User: The target is a protein-tyrosine-phosphatase from Actinomycetes. Where does this 87-residue minibinder sit on it?

Target sequence: MTSGGADGTAAAGGGTTAWSPVRPRRILTVCLGNHCRCPVAAAVLARRGGDTVEVRSAGIRDTWAGHPAHPAMIAAAGHGYNLANHRGTTVTLDLLAWADVVLAMDNANLAALRDLLAAAPERTRITAEPVLYLGGREVPDPFGQDDEAFTACVRTIEAAAGHLP

Starting binder: GEEELRELSEEVIRNLERALEEREDLSEEVREQIRKDIEKFKNIVENGDFSYVTMHYAASRYWYLSRKYGLGGEELYERLLKAFLSQ

Computed backbone of the complex, before any changes:
Amino acid sequence: MTSGGADGTAAAGGGTTAWSPVRPRRILTVCLGNHCRCPVAAAVLARRGGDTVEVRSAGIRDTWAGHPAHPAMIAAAGHGYNLANHRGTTVTLDLLAWADVVLAMDNANLAALRDLLAAAPERTRITAEPVLYLGGREVPDPFGQDDEAFTACVRTIEAAAGHLP
Amino acid sequence: GEEELRELSEEVIRNLERALEEREDLSEEVREQIRKDIEKFKNIVENGDFSYVTMHYAASRYWYLSRKYGLGGEELYERLLKAFLSQ
């Protein structure tokens, strides 16, 4: 017992067998604008993983930085995933360094991430290699398409989440 | 504001109508999609419905068609986007 300290001094411990809790796995989902696909993917993975994961999302471009998700995506996802408070975020080297897993929605996103990593200073400690969310397939971009395309996007993202840790 | 969104929407209509007149290579299926977008923007202007949700749907459709079929209008889309995001 006590090493004292009320404010989180963590020298708990004493004479008992000590173990460290496994920290949540940090997952970053990436799409072009952080406006449609990757906010849904983040919400799906967060719901599936619960306390075992910490999920964030970001966009390659800053077009939608600070803005809500696409209204059609909010509607399509709202049945199971509340995106009302989502605000767009642009990918940074700090976010990439934070992540244990980086999941790109399509090959263009993947290529952009690899370019960003290739330009990063050598001393940046980024260990996650970006991969496609669907493994060998892309999540099609529903932007500008009808409501059925947005619904299909959510279903695709949900179905694939069963194959991710 | 609303006056700016009306002017930009009318410019979208004109650009899409010009594409129908000038692009000999567009299939009838693509022409029908363009006509539907023209009607959407005409209805927006006629009804005066420049709400954020309505404009977001319409602008994203315009961007999609323009990109997919090479209709141009990237600068006009950027102006439209800026105008409705500032509401």

Expert: The site is mostly loops, including the target's His35, Trp64, His67, His70 and Phe143 to Gln145, along with helical Pro71 and Ala72. The binder meets it with helix 3, supported by helix 4. The structures and binding outcomes here are all predictions, with no measurements behind them.

User: What does changing the binder's serine 60 to alanine do?

Expert: Predicted binding is weaker. Ser60, on helix 3, hydrogen-bonds to the target's His70 and rests against Phe143. Alanine lacks the hydroxyl for that bond, a plausible cause, though the mutant cannot be placed reliably.

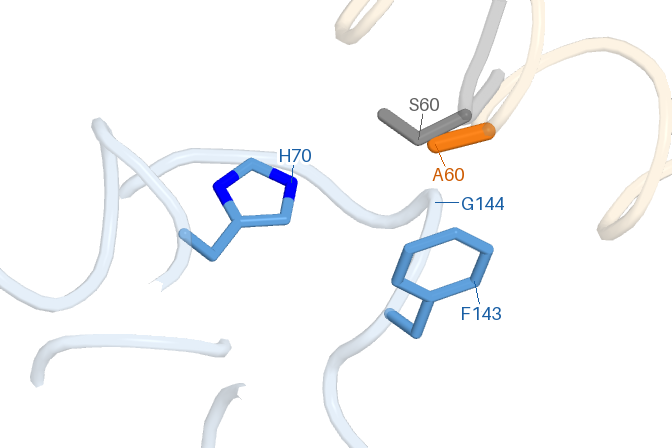
Serine 60 to alanine, with the old side chain gray, the new one orange, and target His70, Phe143 and Gly144 blue. Only one of the repeated predictions is pictured each time, with dashes for its possible hydrogen bonds; the text goes by what most predictions agree on, which may be fewer bonds.

User: And glutamine 33 to asparagine?

Expert: Predicted binding is essentially unchanged. Neither amide makes a lasting contact with the target from this helix 2 position. The starting design remains the incumbent, the best so far.

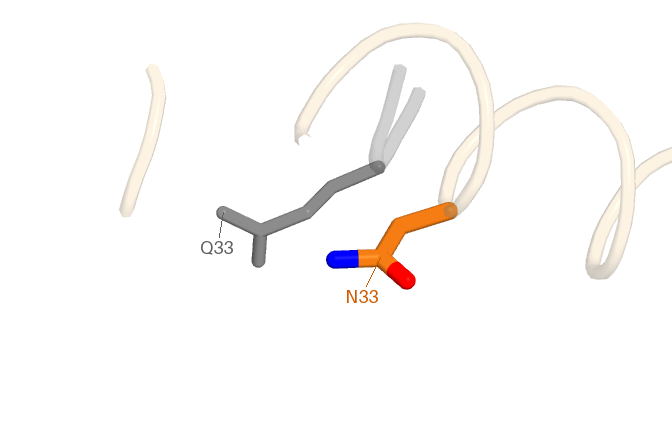
Glutamine 33 to asparagine, with no target residue near enough to draw.

User: What about serine 60 to asparagine?

Expert: This mutant is predicted to bind worse, and its pose is uncertain. Asparagine can form hydrogen bonds, but its larger amide may not fit where serine meets the target's His70 and Phe143.

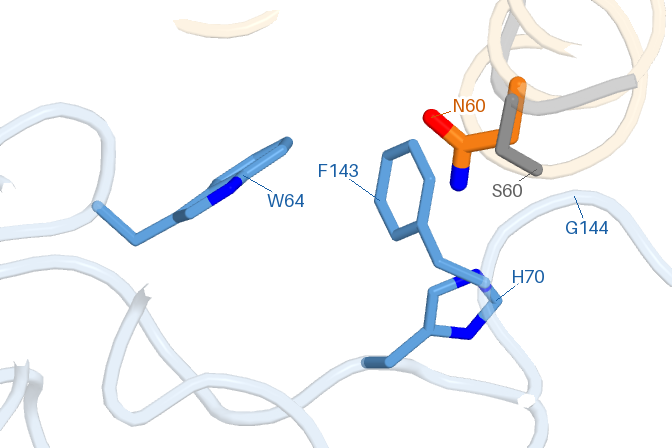
Serine 60 to asparagine, beside target Trp64, His70, Phe143 and Gly144.

User: How does the binder's tyrosine 64 to histidine fare?

Expert: Predicted affinity decreases. Tyr64, on helix 3, lies against the target's Gly144 and Gln145, where glycine leaves the backbone accessible to a flat ring. Histidine's smaller, more polar ring may cover it less well, but no dependable pose confirms this.

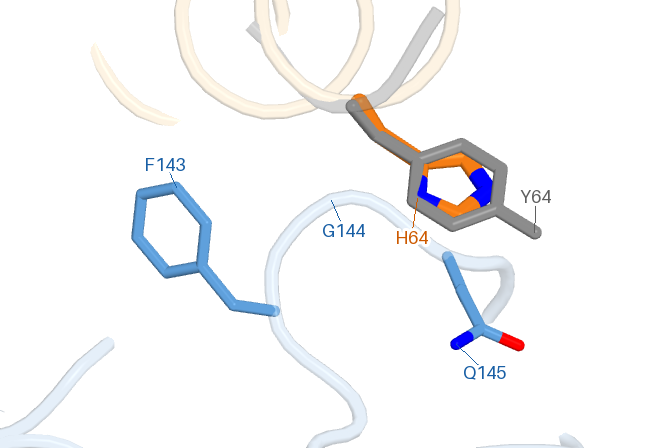
Tyrosine 64 to histidine, near target Phe143, Gly144 and Gln145.

User: And tyrosine 64 to isoleucine?

Expert: Predicted binding is reduced, with no clear docking arrangement. Isoleucine is hydrophobic but branched, which suggests that hydrophobicity alone is not enough against the target's Gly144 and Gln145.

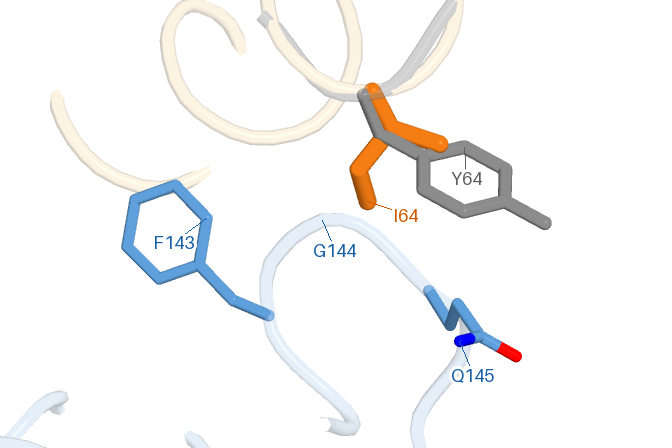
Tyrosine 64 to isoleucine, laid onto the earlier design's pose, with target Phe143, Gly144 and Gln145.

User: What happens with histidine 56 to aspartate?

Expert: Predicted binding is much stronger, and this mutant becomes the incumbent. His56, on helix 3, hydrogen-bonds to the target's His35 and lies against it, Trp64, His70 and Pro71. Asp56 keeps the hydrogen bond and still touches Trp64 and Pro71. A compact carboxylate may be a better partner for His35 in this histidine-rich patch. The binder's Tyr52 also gains contact with target His67 and Pro68, and its Tyr57 with target His70, so the helix may seat better.

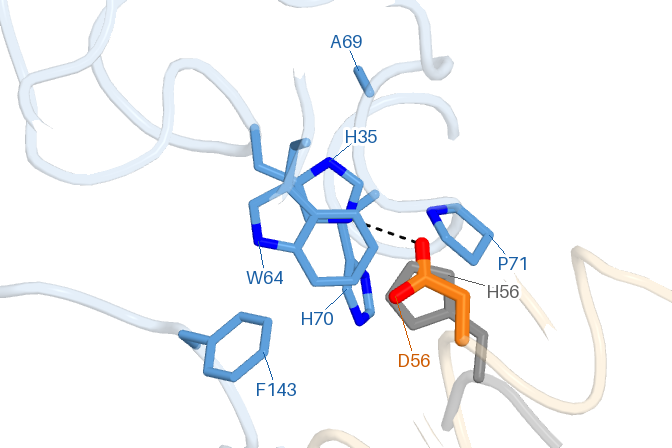
Histidine 56 to aspartate, among target His35, Trp64, Ala69, His70, Pro71 and Phe143.

User: With Asp56 carried forward, what does tyrosine 64 to glutamine do?

Expert: Predicted affinity decreases sharply, and the binder's placement becomes uncertain. A flexible, polar amide probably cannot replace the broad ring lying on the target's Gly144 and Gln145.

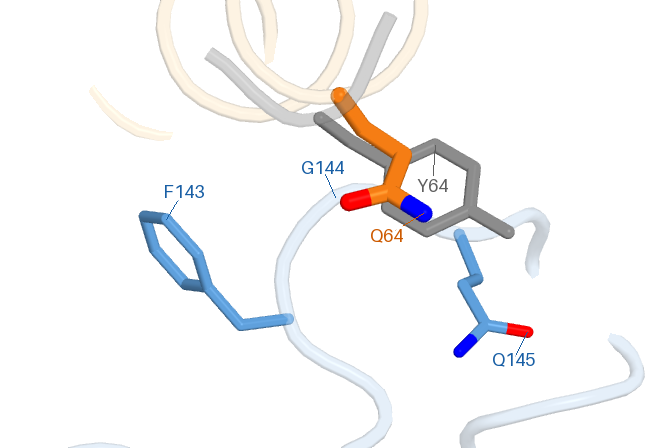
Tyrosine 64 to glutamine, beside target Phe143, Gly144 and Gln145.

User: How about leucine 85 to serine?

Expert: It is predicted to bind more weakly. Leu85, on helix 4, nestles against the target's Trp64 and His67, whereas Ser85 offers only a backbone hydrogen bond to His67. The binder's Asp56 and Phe84 also lose touch with Trp64. Its Arg61 gains salt bridges to target Asp146 and binder Glu78, and its Tyr77 reaches target Phe143, but these apparently do not repay the lost packing.

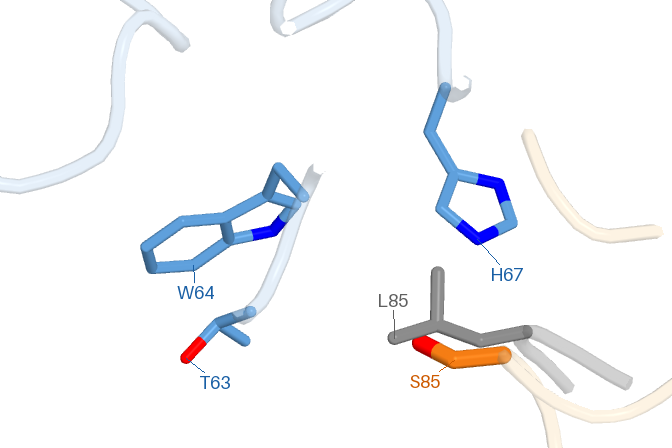
Leucine 85 to serine, with target Thr63, Trp64 and His67.

User: And arginine 61 to threonine?

Expert: Predicted binding is weaker. In the incumbent, Arg61 on helix 3 only grazes the target's Gly144, Gln145 and Asp146. Thr61 brushes Gly144 alone, while the binder's Tyr57 gains a hydrogen bond to the backbone of target Ala72. Losing a positive charge near Asp146 may matter, though such faint contacts explain little.

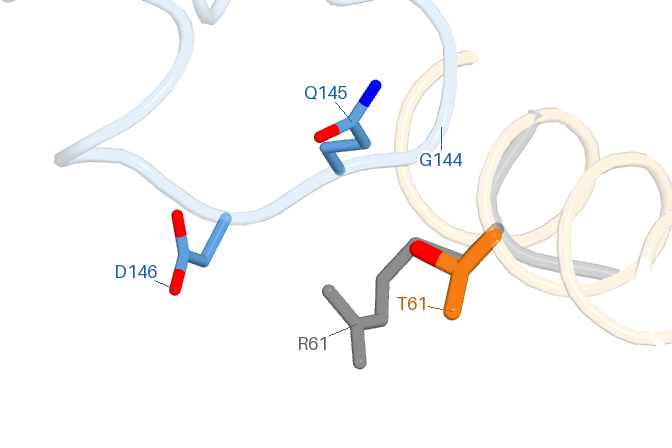
Arginine 61 to threonine, near target Gly144, Gln145 and Asp146.

User: What comes of serine 60 to aspartate?

Expert: Predicted binding is greatly reduced. Asp60 retains serine's hydrogen bond to the target's His70 and its contact with Phe143, adding packing against His70 and a hydrogen bond to the Gly144 backbone. These contacts do not explain the loss. Perhaps burying a larger, charged group here costs more than they return.

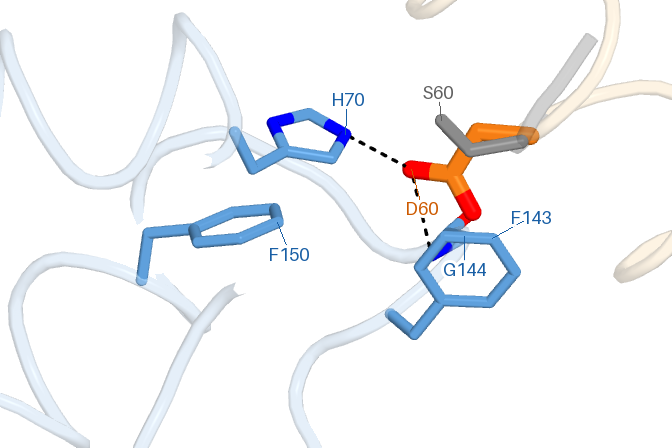
Serine 60 to aspartate, among target His70, Phe143, Gly144 and Phe150.

User: And serine 60 to glutamate?

Expert: This mutant is predicted to bind far worse, and it has no trustworthy pose. Taken with alanine, asparagine and aspartate, it suggests that the space by the target's His70 and Phe143 suits a small, neutral hydroxyl.

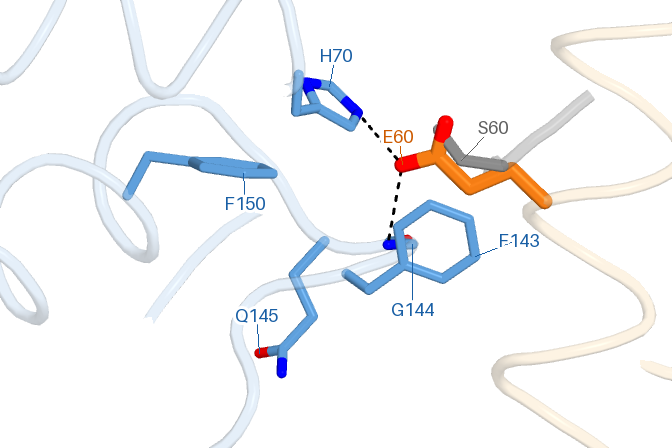
Serine 60 to glutamate, with target His70, Phe143, Gly144, Gln145 and Phe150.

User: What does alanine 59 to glycine do?

Expert: Predicted affinity increases greatly, making this the new incumbent. Neither residue touches the target consistently, so contacts leave the gain unexplained. Glycine usually destabilizes a helix, but removing a methyl next to Ser60 might let helix 3 settle differently.

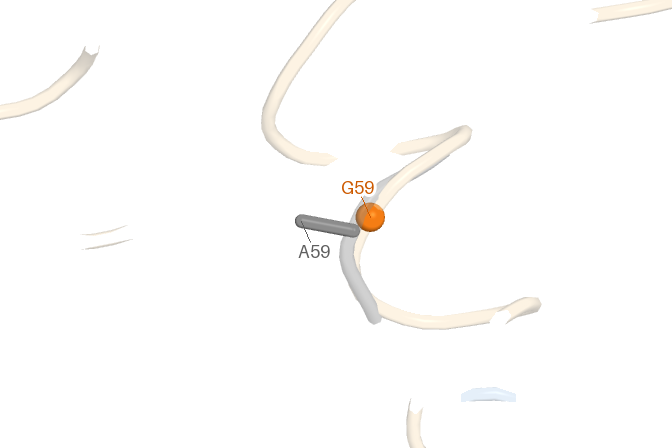
Alanine 59 to glycine, with no target residue close enough to show.

User: Keeping Asp56 and Gly59, what about leucine 85 to tyrosine?

Expert: Predicted binding is much weaker. Leu85 now rests against the target's Thr63 and His67. A bulky, rigid phenol may not fit there, although the modelled complex is too uncertain to show a clash.

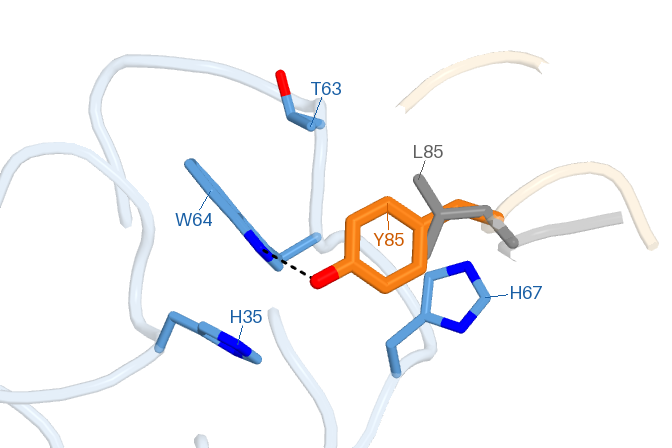
Leucine 85 to tyrosine, near target His35, Thr63, Trp64 and His67.

User: And tyrosine 64 to phenylalanine?

Expert: Predicted affinity is about the same, so the incumbent stays. Phe64 covers the target's Gly144 and Gln145 as tyrosine does. Given the histidine, isoleucine and glutamine mutants, the six-membered aromatic ring seems to matter and the hydroxyl seems dispensable.

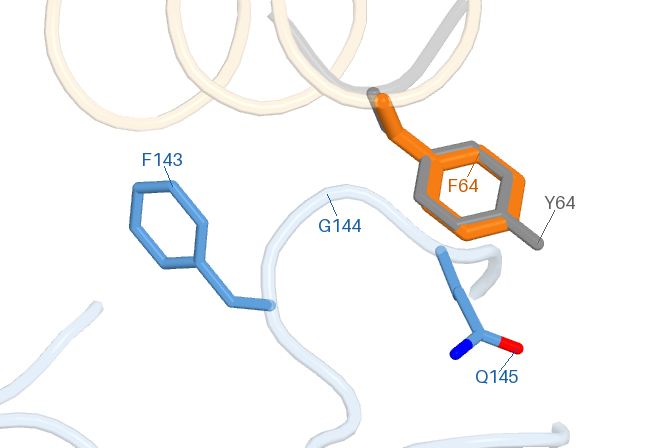
Tyrosine 64 to phenylalanine, beside target Phe143, Gly144 and Gln145.

User: How does tyrosine 52 to threonine fare?

Expert: It is predicted to bind about equally well, and the replacement is not kept. Tyr52, on helix 3, leans on the target's His67 and Pro68, while Thr52 makes no persistent contact. New contacts from binder Asp56 to target His70 and from binder Leu81 to target Thr63 may compensate.

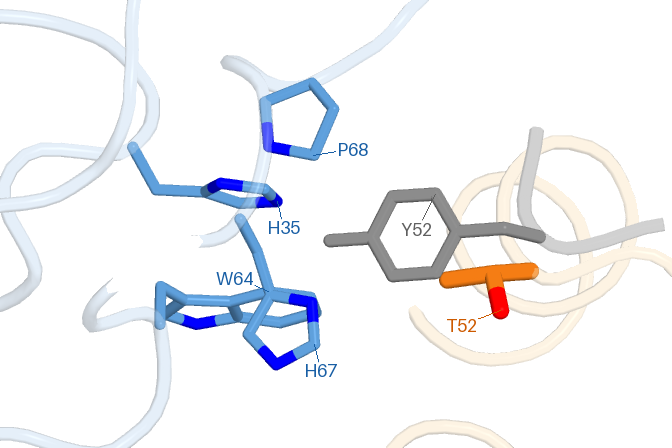
Tyrosine 52 to threonine, with target His35, Trp64, His67 and Pro68.

User: What about tyrosine 57 to lysine?

Expert: Predicted binding is roughly unchanged, and the incumbent stands. Tyr57, on helix 3, lies against the target's His70, Pro71 and Ala72 and hydrogen-bonds to Asp147. Lys57 touches only His70, so tyrosine's other contacts may contribute less than they appear to.

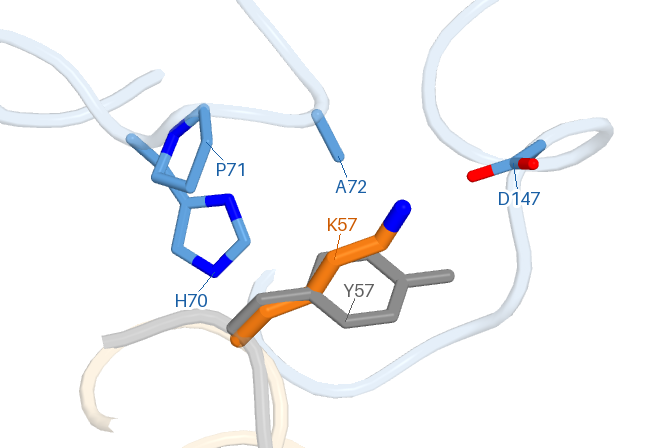
Tyrosine 57 to lysine, near target His70, Pro71, Ala72 and Asp147.

User: Which design comes out best overall?

Expert: The one combining histidine 56 to aspartate with alanine 59 to glycine. It is predicted to bind far more tightly than the start, with a confidently modelled interface.

Its sequence: GEEELRELSEEVIRNLERALEEREDLSEEVREQIRKDIEKFKNIVENGDFSYVTMDYAGSRYWYLSRKYGLGGEELYERLLKAFLSQ

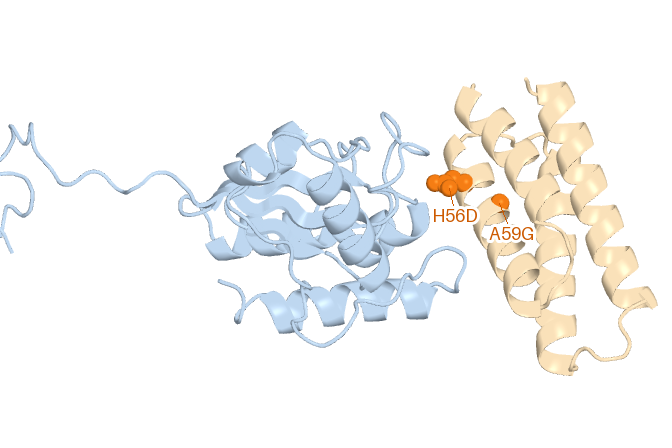
The whole final complex, with the target pale blue, the binder pale orange, and the changes at binder positions 56 and 59 as orange spheres.

User: So what does this target want from a binder?

Expert: The predictions favor an interface carried by helix 3: aspartate at 56 to hydrogen-bond with target His35, serine at 60 to meet target His70 and Phe143, and tyrosine or phenylalanine at 64 over target Gly144 and Gln145. They prefer glycine to alanine at 59, for unclear reasons, and arginine to threonine at 61, where the final design hydrogen-bonds to the target's Gly144 backbone. On helix 4, they favor a medium-sized hydrophobic leucine at 85, against target Thr63 and His67.

Binder positions 52 and 57 tolerate threonine and lysine, respectively. The binder's Val53 and Trp63 touch target Pro71 and Phe143, but no mutant tests them. The predictions argue against removing the hydroxyl or adding bulk or charge at 60, giving up the six-membered ring at 64, and putting serine or tyrosine at 85.